Q: The target is a bacterial DUF2007 domain-containing protein: MDEKLVTISTHGTIMDAEIEKSLLESEGIEGFIRNLFANALYPGLLGEVELQVREEDVEKALVALGR
The starting binder is a nanobody: QVQLQESGGGLVQAGGSLRLSCAASGNISSILRIGWYRQAPGKERELVASIFRSGLKLYADSVKGRFTISRDNAKNTVYLQMNSLKPEDTAVYYCAALVLYSIDGRLYVRGDYDYWGQGTQVTVSS

Structure prediction before any mutation:
């Protein structure tokens, strides 16, 4: 896997990120959730859940999200 | 790190045409999307058209069939060809760029648009 992931949005909860990820997947776009809260290396970065897509999918993802 | 300069605005009769230009400079390789927005007095800024790095184009319903967005990569310039202009098209037109950021190897998009031009006035008289 040599493609790069791009963070396209951040959310306060995993549930909000999952909702947006589900929208992307309904349009055929694979989403990846990165939960900074669960990473012990970043104890000061609370409440940030990142939604990522492959770099090649950024344009499609933005269109799908109405952005 | 990205600078945008609009040009081509002016006064035109209804039914006429104008072509707007948005010249980009600076870190242009980071640009994912350039869009044209317009704002009439007392109204909210609205998207008119956008063009992605891939060449994908989007238009507001109010301008479909009348406006065409295009890009000249050799000149790093995006154009908005505006035909069949109406008084309702009167506004300040802005170009805006969305860029891809790279910090410590992490790639992200910060918002909807990161850089804006100063705007160019378009006035359509009836």
């Amino acid at each position: 896997m040599d493609e790069k992931l791009v963070t396209i949005s951040t959310h306060g909860t995993i549930m909000d990120a999952e909702i947006e990820k589900s929208l992307l997947e309904s349009e055929g776009i694979e989403g990846f959730i990165r939960n900074l809260f669960a990473n012990a290396l970043y104890p000061g970065l609370l409440g940030e859940v990142e939604l990522q897509v492959r770099e090649e999918d950024v344009e499609k993802a933005l269109v799908a999200l109405g952005r | 790190q990205v600078q945008l300069q609009e040009s081509g605005g002016g006064l035109v009769q209804a039914g006429g045409s104008l072509r707007l230009s948005c010249a980009a400079s600076g870190n242009i390789s980071s640009i994912l999307r350039i869009g044209w927005y317009r704002q009439a007095p007392g109204k909210e800024r609205e998207l008119v058209a956008s063009i992605f790095r891939s060449g994908l184009k989007l238009y507001a319903d109010s301008v479909k069939g009348r406006f065409t967005i295009s890009r000249d990569n050799a000149k790093n310039t995006v154009y908005l060809q505006m035909n069949s202009l109406k008084p309702e098209d009167t506004a300040v037109y802005y170009c805006a760029a969305l860029v891809l950021y790279s910090i410590d190897g992490r790639l992200y998009v910060r918002g909807d648009y990161d850089y804006w031009g100063q705007g160019t006035q378009v006035t359509v008289s009836s």
Where do they meet?

A: The binder's CDR3 loop pairs backbone to backbone with a target strand at Thr7, CDR2 lies against target helix residues Glu59 and Val63, and CDR1 reaches target Arg67. Numbering is sequential along each chain. All structures and binding outcomes here are computed, with no affinity measurements behind them. Each design edits the parent, meaning the best design so far.

Q: What do R33Y, S54N, L100I and V109K do?

A: Binder Arg33, Ser54 and Val109 hydrogen-bond to target Arg67, Glu59 and Thr7 respectively, while Leu100 rests on target Val6. The set is predicted to diminish binding sharply. No reliable bound arrangement emerges, so the cause is unclear, though lysine may fit poorly among nonpolar neighbors.

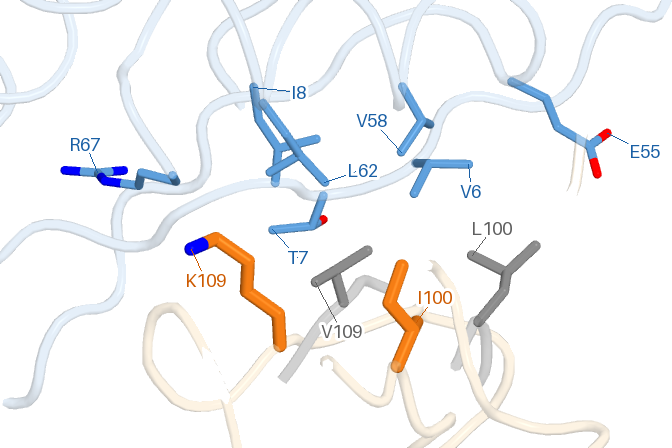
V109K and L100I near target Val6, Thr7 and Leu62, with old side chains gray, new ones orange and target residues blue. In every panel, a dashed line is a polar contact in that particular model; only those that persist from model to model count as bonds in the text.

Q: What about L56F, R106S and Y108V?

A: Binder Leu56 grazes target Val63, Arg106 forms a salt bridge with target Glu50 near the like-charged target Arg34, and Tyr108 lies on target Thr7. Predicted binding is essentially unchanged, and the parent stays. Phe56 only brushes the helix, Ser106 has no stable contact, and Val108 still meets target Thr7. Losing an attraction and a repulsion together may even out.

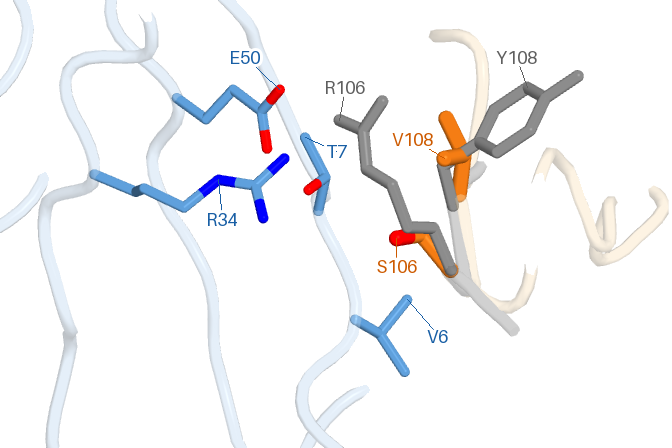
Y108V and R106S near target Thr7, Arg34 and Glu50.

Q: And R106D with V109F?

A: Binder Arg106 pairs with target Glu50, and Val109 bonds to target Thr7 through the backbone. This pair is predicted to diminish binding greatly, leaving the binder's placement uncertain. Aspartate might repel target Glu50, or phenylalanine might crowd the paired strands.

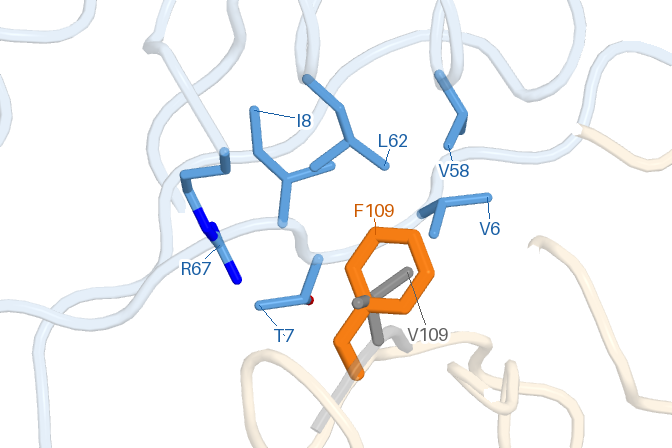
V109F near target Thr7, Ile8 and Leu62.

Q: How do F52Y, L100E and L107P fare?

A: Binder Phe52 sits on target Glu59 and Val63, and Leu100 on target Val6. Leu107 covers target Lys4 and Val6 and shares a backbone hydrogen bond with target Thr7. Together the edits are predicted to diminish binding severely. There is no dependable complex to inspect, but proline lacks an amide hydrogen and could disrupt strand pairing.

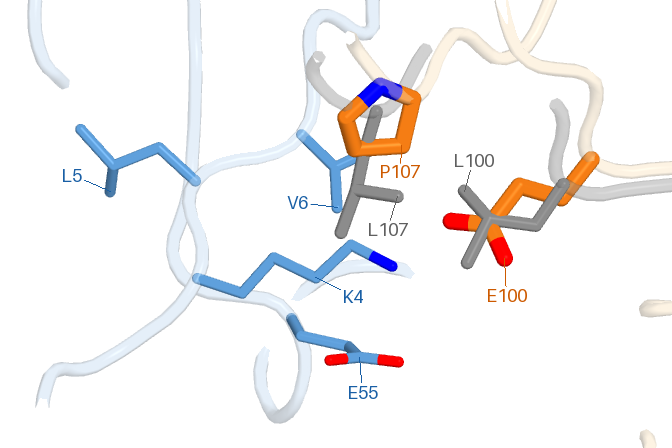
L107P and L100E near target Lys4, Val6 and Glu55.

Q: What happens with R106Y and G111E?

A: Binder Arg106 lies between target Glu50 and Arg34, and the Gly111 backbone bonds to target Arg67. This design is predicted to boost binding and becomes the parent. Tyr106 hydrogen-bonds to target Thr7 and Glu50 and nestles against target Tyr42 and Leu45. Glu111 leans on target Arg67, which loses its salt bridge to binder Asp112, and binder Leu32 reaches target Glu59. Tyrosine plausibly supplies a polar partner without charge repulsion, although neither edit is tested alone.

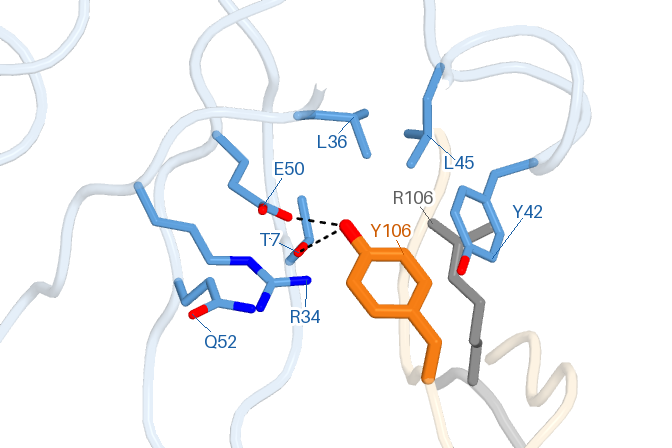
R106Y near target Thr7, Tyr42, Leu45 and Glu50.

Q: What follows from R53Y and I103V?

A: Binder Arg53 skims target Glu59, and Ile103 presses against target Tyr42. The edits are predicted to diminish binding. Tyr53 remains peripheral, Val103 makes no lasting contact, and binder Leu32 leaves target Glu59. Valine may be too short to reach the target.

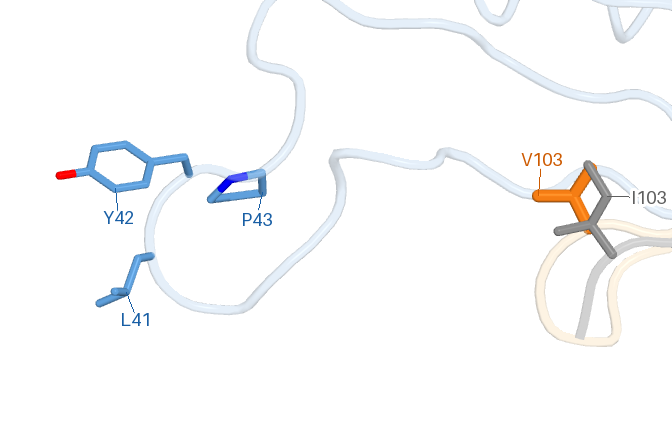
I103V near target Leu41, Tyr42 and Pro43.

Q: And F52I with L58A?

A: Binder Phe52 now spans target Glu59, Leu62 and Val63, while Leu58 grazes target Val63. Replacing both is predicted to diminish binding sharply. Ile52 retains only target Glu59, and Ala58 has no stable partner. Uncovering the helix's hydrophobic face is a likely cost.

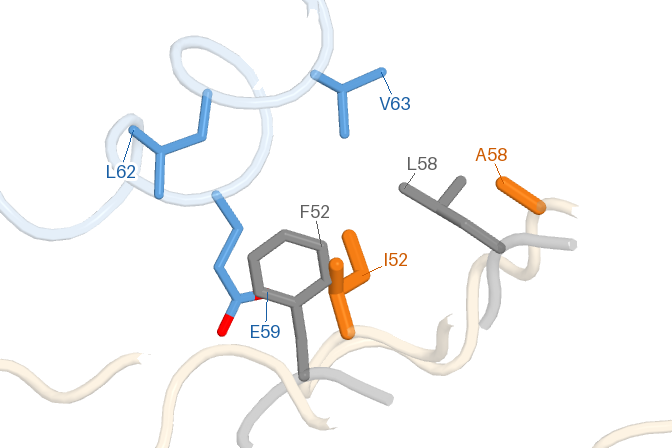
F52I and L58A near target Glu59, Leu62 and Val63.

Q: What do L32G, R33K, S54L and Y108S give?

A: Binder Leu32 and Ser54 meet target Glu59, and Arg33 bonds to the backbone of target Arg67. Tyr108 touches target Thr7, Pro43 and Leu45, hydrogen-bonding to the proline's backbone. The combination is predicted to diminish binding greatly. No trustworthy bound structure results, so lost hydrogen bonds are only a possible explanation.

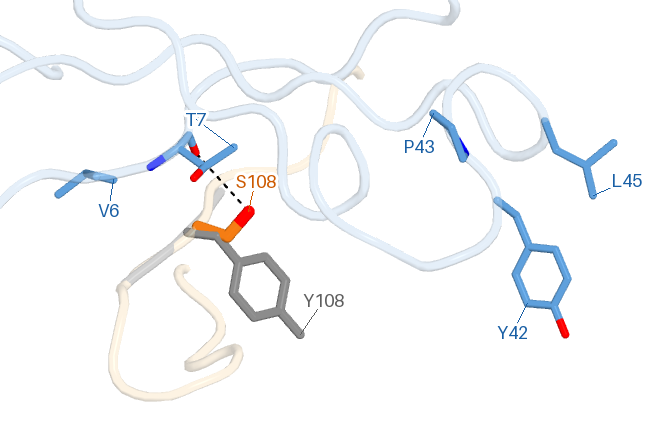
Y108S near target Thr7, Pro43 and Leu45.

Q: How about I103L, L107F and E111G?

A: Binder Ile103 contacts target Tyr42, Leu107 target Lys4 and Val6, and Glu111 target Arg67. These edits are predicted to diminish binding. Phe107 preserves the leucine's contacts, but Leu103 merely brushes target Leu41 and Pro43. Gly111 and binder Asp112 regain their bonds to target Arg67, while binder Leu32 loses target Glu59. Reduced packing may outweigh the restored bonds.

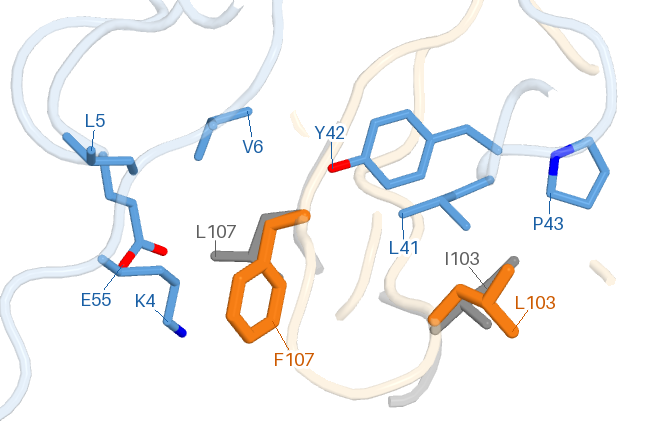
L107F and I103L near target Lys4, Val6 and Tyr42.

Q: What about F52Y and L98Y?

A: Binder Phe52 covers target Glu59, Leu62 and Val63, and Leu98 just reaches target Leu62. The two tyrosines are predicted to diminish binding severely. Tyr52 gives up target Leu62 and bonds to the backbone of target Arg67, while Tyr98 lies against both. Binder Tyr108 gains a hydrogen bond to target Glu50, but Tyr106 loses its bonds to target Thr7 and Glu50. The added bulk may shift the binder.

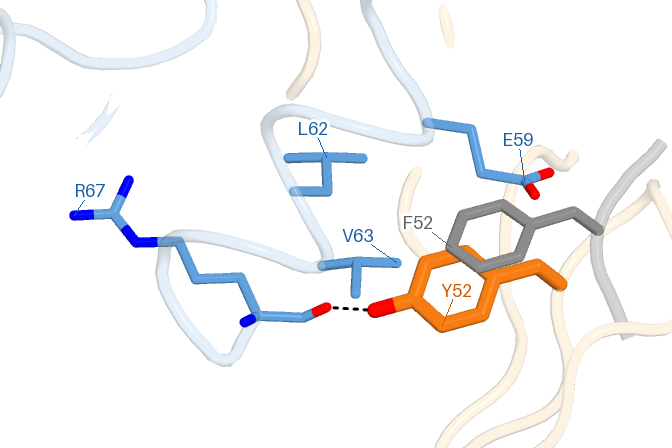
F52Y near target Glu59, Leu62, Val63 and Arg67.

Q: And F52W, R53K, Y101H and Y108F?

A: Binder Phe52 covers the same helix patch, Arg53 skims target Glu59, Tyr101 has no stable contact, and Tyr108 meets target Thr7, Pro43 and Leu45. Predicted to boost binding, this design becomes the parent. Trp52 keeps the whole patch, Lys53 and His101 stay peripheral, and Phe108 keeps target Thr7 and Leu45. Binder Leu56, Leu100 and Val109 gain packing against target Val63, Glu55 and Leu62 respectively, though Leu32 leaves target Glu59. The larger ring may seat the binder better, but its contribution is not isolated.

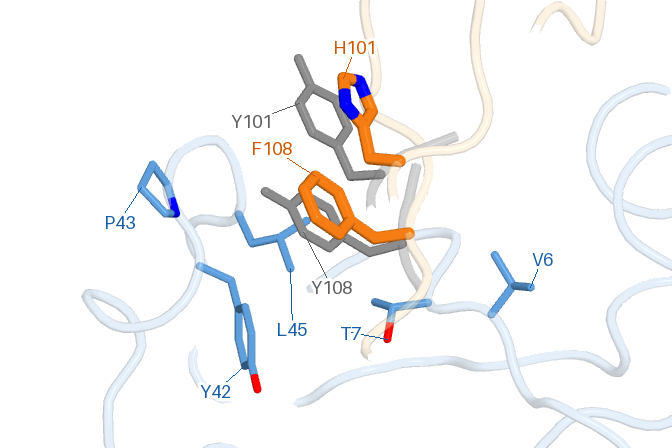
Y108F and Y101H near target Thr7, Pro43 and Leu45.

Q: What comes of I34T, R110N and Y113L?

A: Binder Ile34 and Tyr113 have no persistent target contact, and the Arg110 backbone bonds to target Arg67. The trio is predicted to boost binding and is carried into the parent. None of the new residues steadily touches the target, so the contacts do not explain the gain.

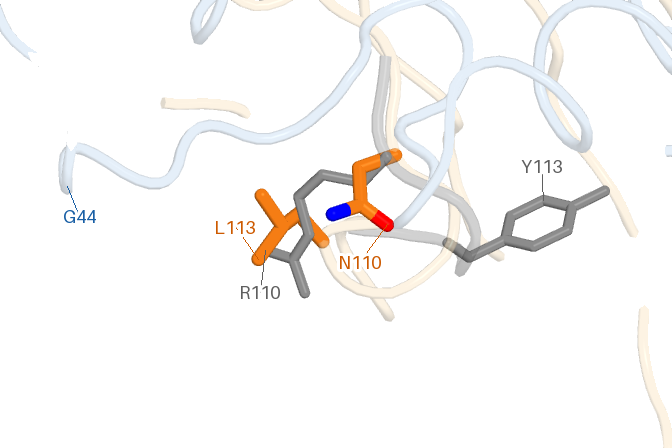
R110N and Y113L with target Gly44.

Q: How do L56V, L100S, L107Y and F108L fare?

A: Binder Leu56 brushes the helix, Leu100 lies on target Val6 and Glu55, Leu107 on target Lys4 and Val6, and Phe108 on target Thr7. The set is predicted to diminish binding sharply. Tyr107 and Leu108 keep those contacts and Val56 stays marginal, but Ser100 disengages and binder Val109 loses target Ile8 and Leu62. A small polar residue at 100 may loosen this hydrophobic cluster.

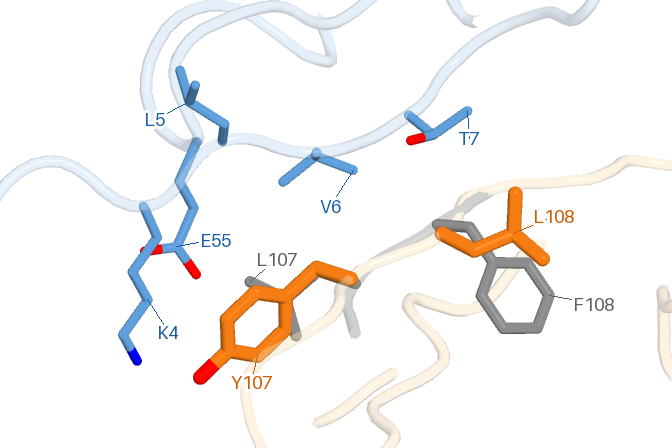
L107Y and F108L near target Lys4, Val6 and Thr7.

Q: What about R33Q, W52L and Y106H?

A: Binder Arg33 bonds to the backbone of target Arg67, Trp52 covers the helix patch, and Tyr106 hydrogen-bonds to target Thr7 and Glu50. Changing them is predicted to diminish binding. Gln33 keeps its bond, but Leu52 holds only target Glu59 and His106 makes glancing contacts. Among shifts elsewhere, binder Leu98 gains target Leu62 and Glu111 loses a salt bridge to target Arg67. The smaller side chains at 52 and 106 probably lack reach.

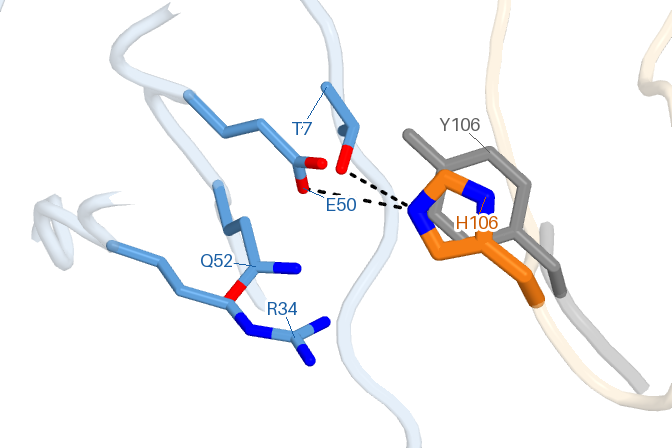
Y106H near target Thr7, Arg34, Glu50 and Gln52.

Q: And S54G, L107V and F108V?

A: Binder Ser54 hydrogen-bonds to target Glu59, Leu107 covers target Lys4 and Val6, and Phe108 meets target Thr7. This design is predicted to diminish binding greatly. Gly54 bonds only through its backbone, Val107 loses target Lys4, and Val108 keeps its contact. Binder Tyr106 gains target Leu41 but loses its bond to target Thr7. Since Val108 appears in an earlier neutral design, the other edits seem likelier causes.

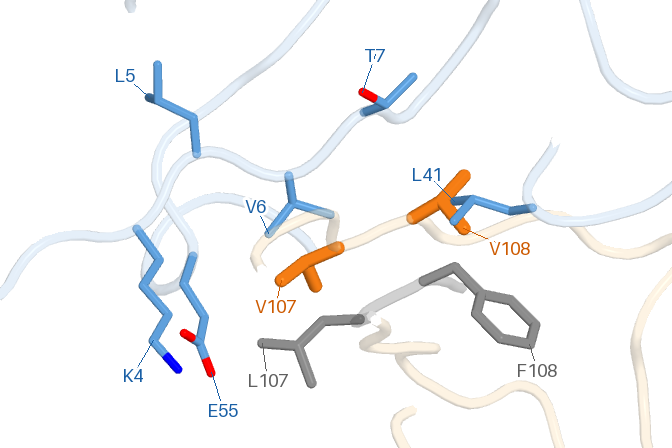
L107V and F108V near target Lys4, Val6 and Thr7.

Q: What do S54Q and L98G do?

A: Binder Ser54 bonds to target Glu59, and Leu98 grazes target Leu62. The pair is predicted to diminish binding. Gln54 bonds to the backbone of target Glu56 and still engages target Glu59, as does binder Lys53. Gly98 has no lasting contact, and binder Glu111 loses its salt bridge to target Arg67. Glycine may loosen CDR3, though the contacts leave the cause unsettled.

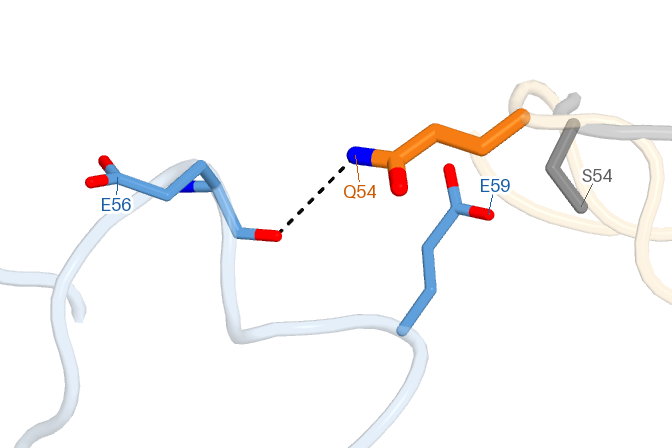
S54Q near target Glu56 and Glu59.

Q: Which design comes out best?

A: The one carrying I34T, F52W, R53K, Y101H, R106Y, Y108F, R110N, G111E and Y113L is predicted to boost binding greatly over the start, with a confidently modelled interface. Its sequence is: QVQLQESGGGLVQAGGSLRLSCAASGNISSILRTGWYRQAPGKERELVASIWKSGLKLYADSVKGRFTISRDNAKNTVYLQMNSLKPEDTAVYYCAALVLHSIDGYLFVNEDLDYWGQGTQVTVSS

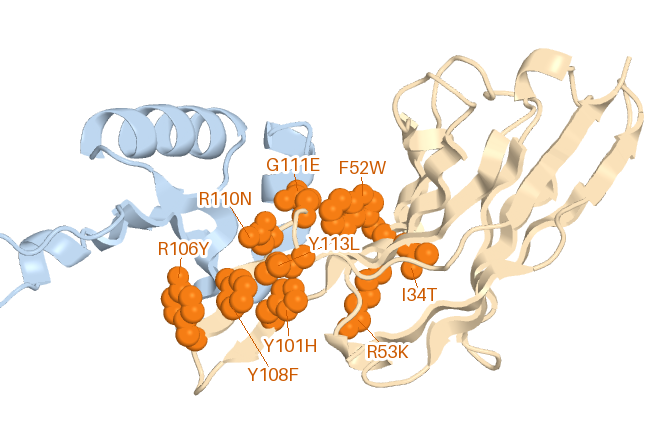
The final complex, with the target pale blue, the binder pale orange and side chains that differ from the start as orange spheres.

Q: What does this target want from a binder?

A: The predictions favor backbone pairing with target Thr7 through binder Leu107 and Val109, with hydrophobic support from Leu100 and Phe108. They favor a broad aromatic, Trp52, over target Glu59, Leu62 and Val63, and an uncharged hydrogen-bonding ring, Tyr106, at target Thr7 and Glu50. Around these, the small polar Ser54 bonds to target Glu59, while binder Arg33 and the acidic Glu111 hold target Arg67.

They disfavor aliphatic residues or tyrosine at binder position 52, polar residues at 100, bulky or charged ones at 109, and replacing Ser54, Ile103 or Leu107. Because every design combines edits, each of these preferences remains an inference.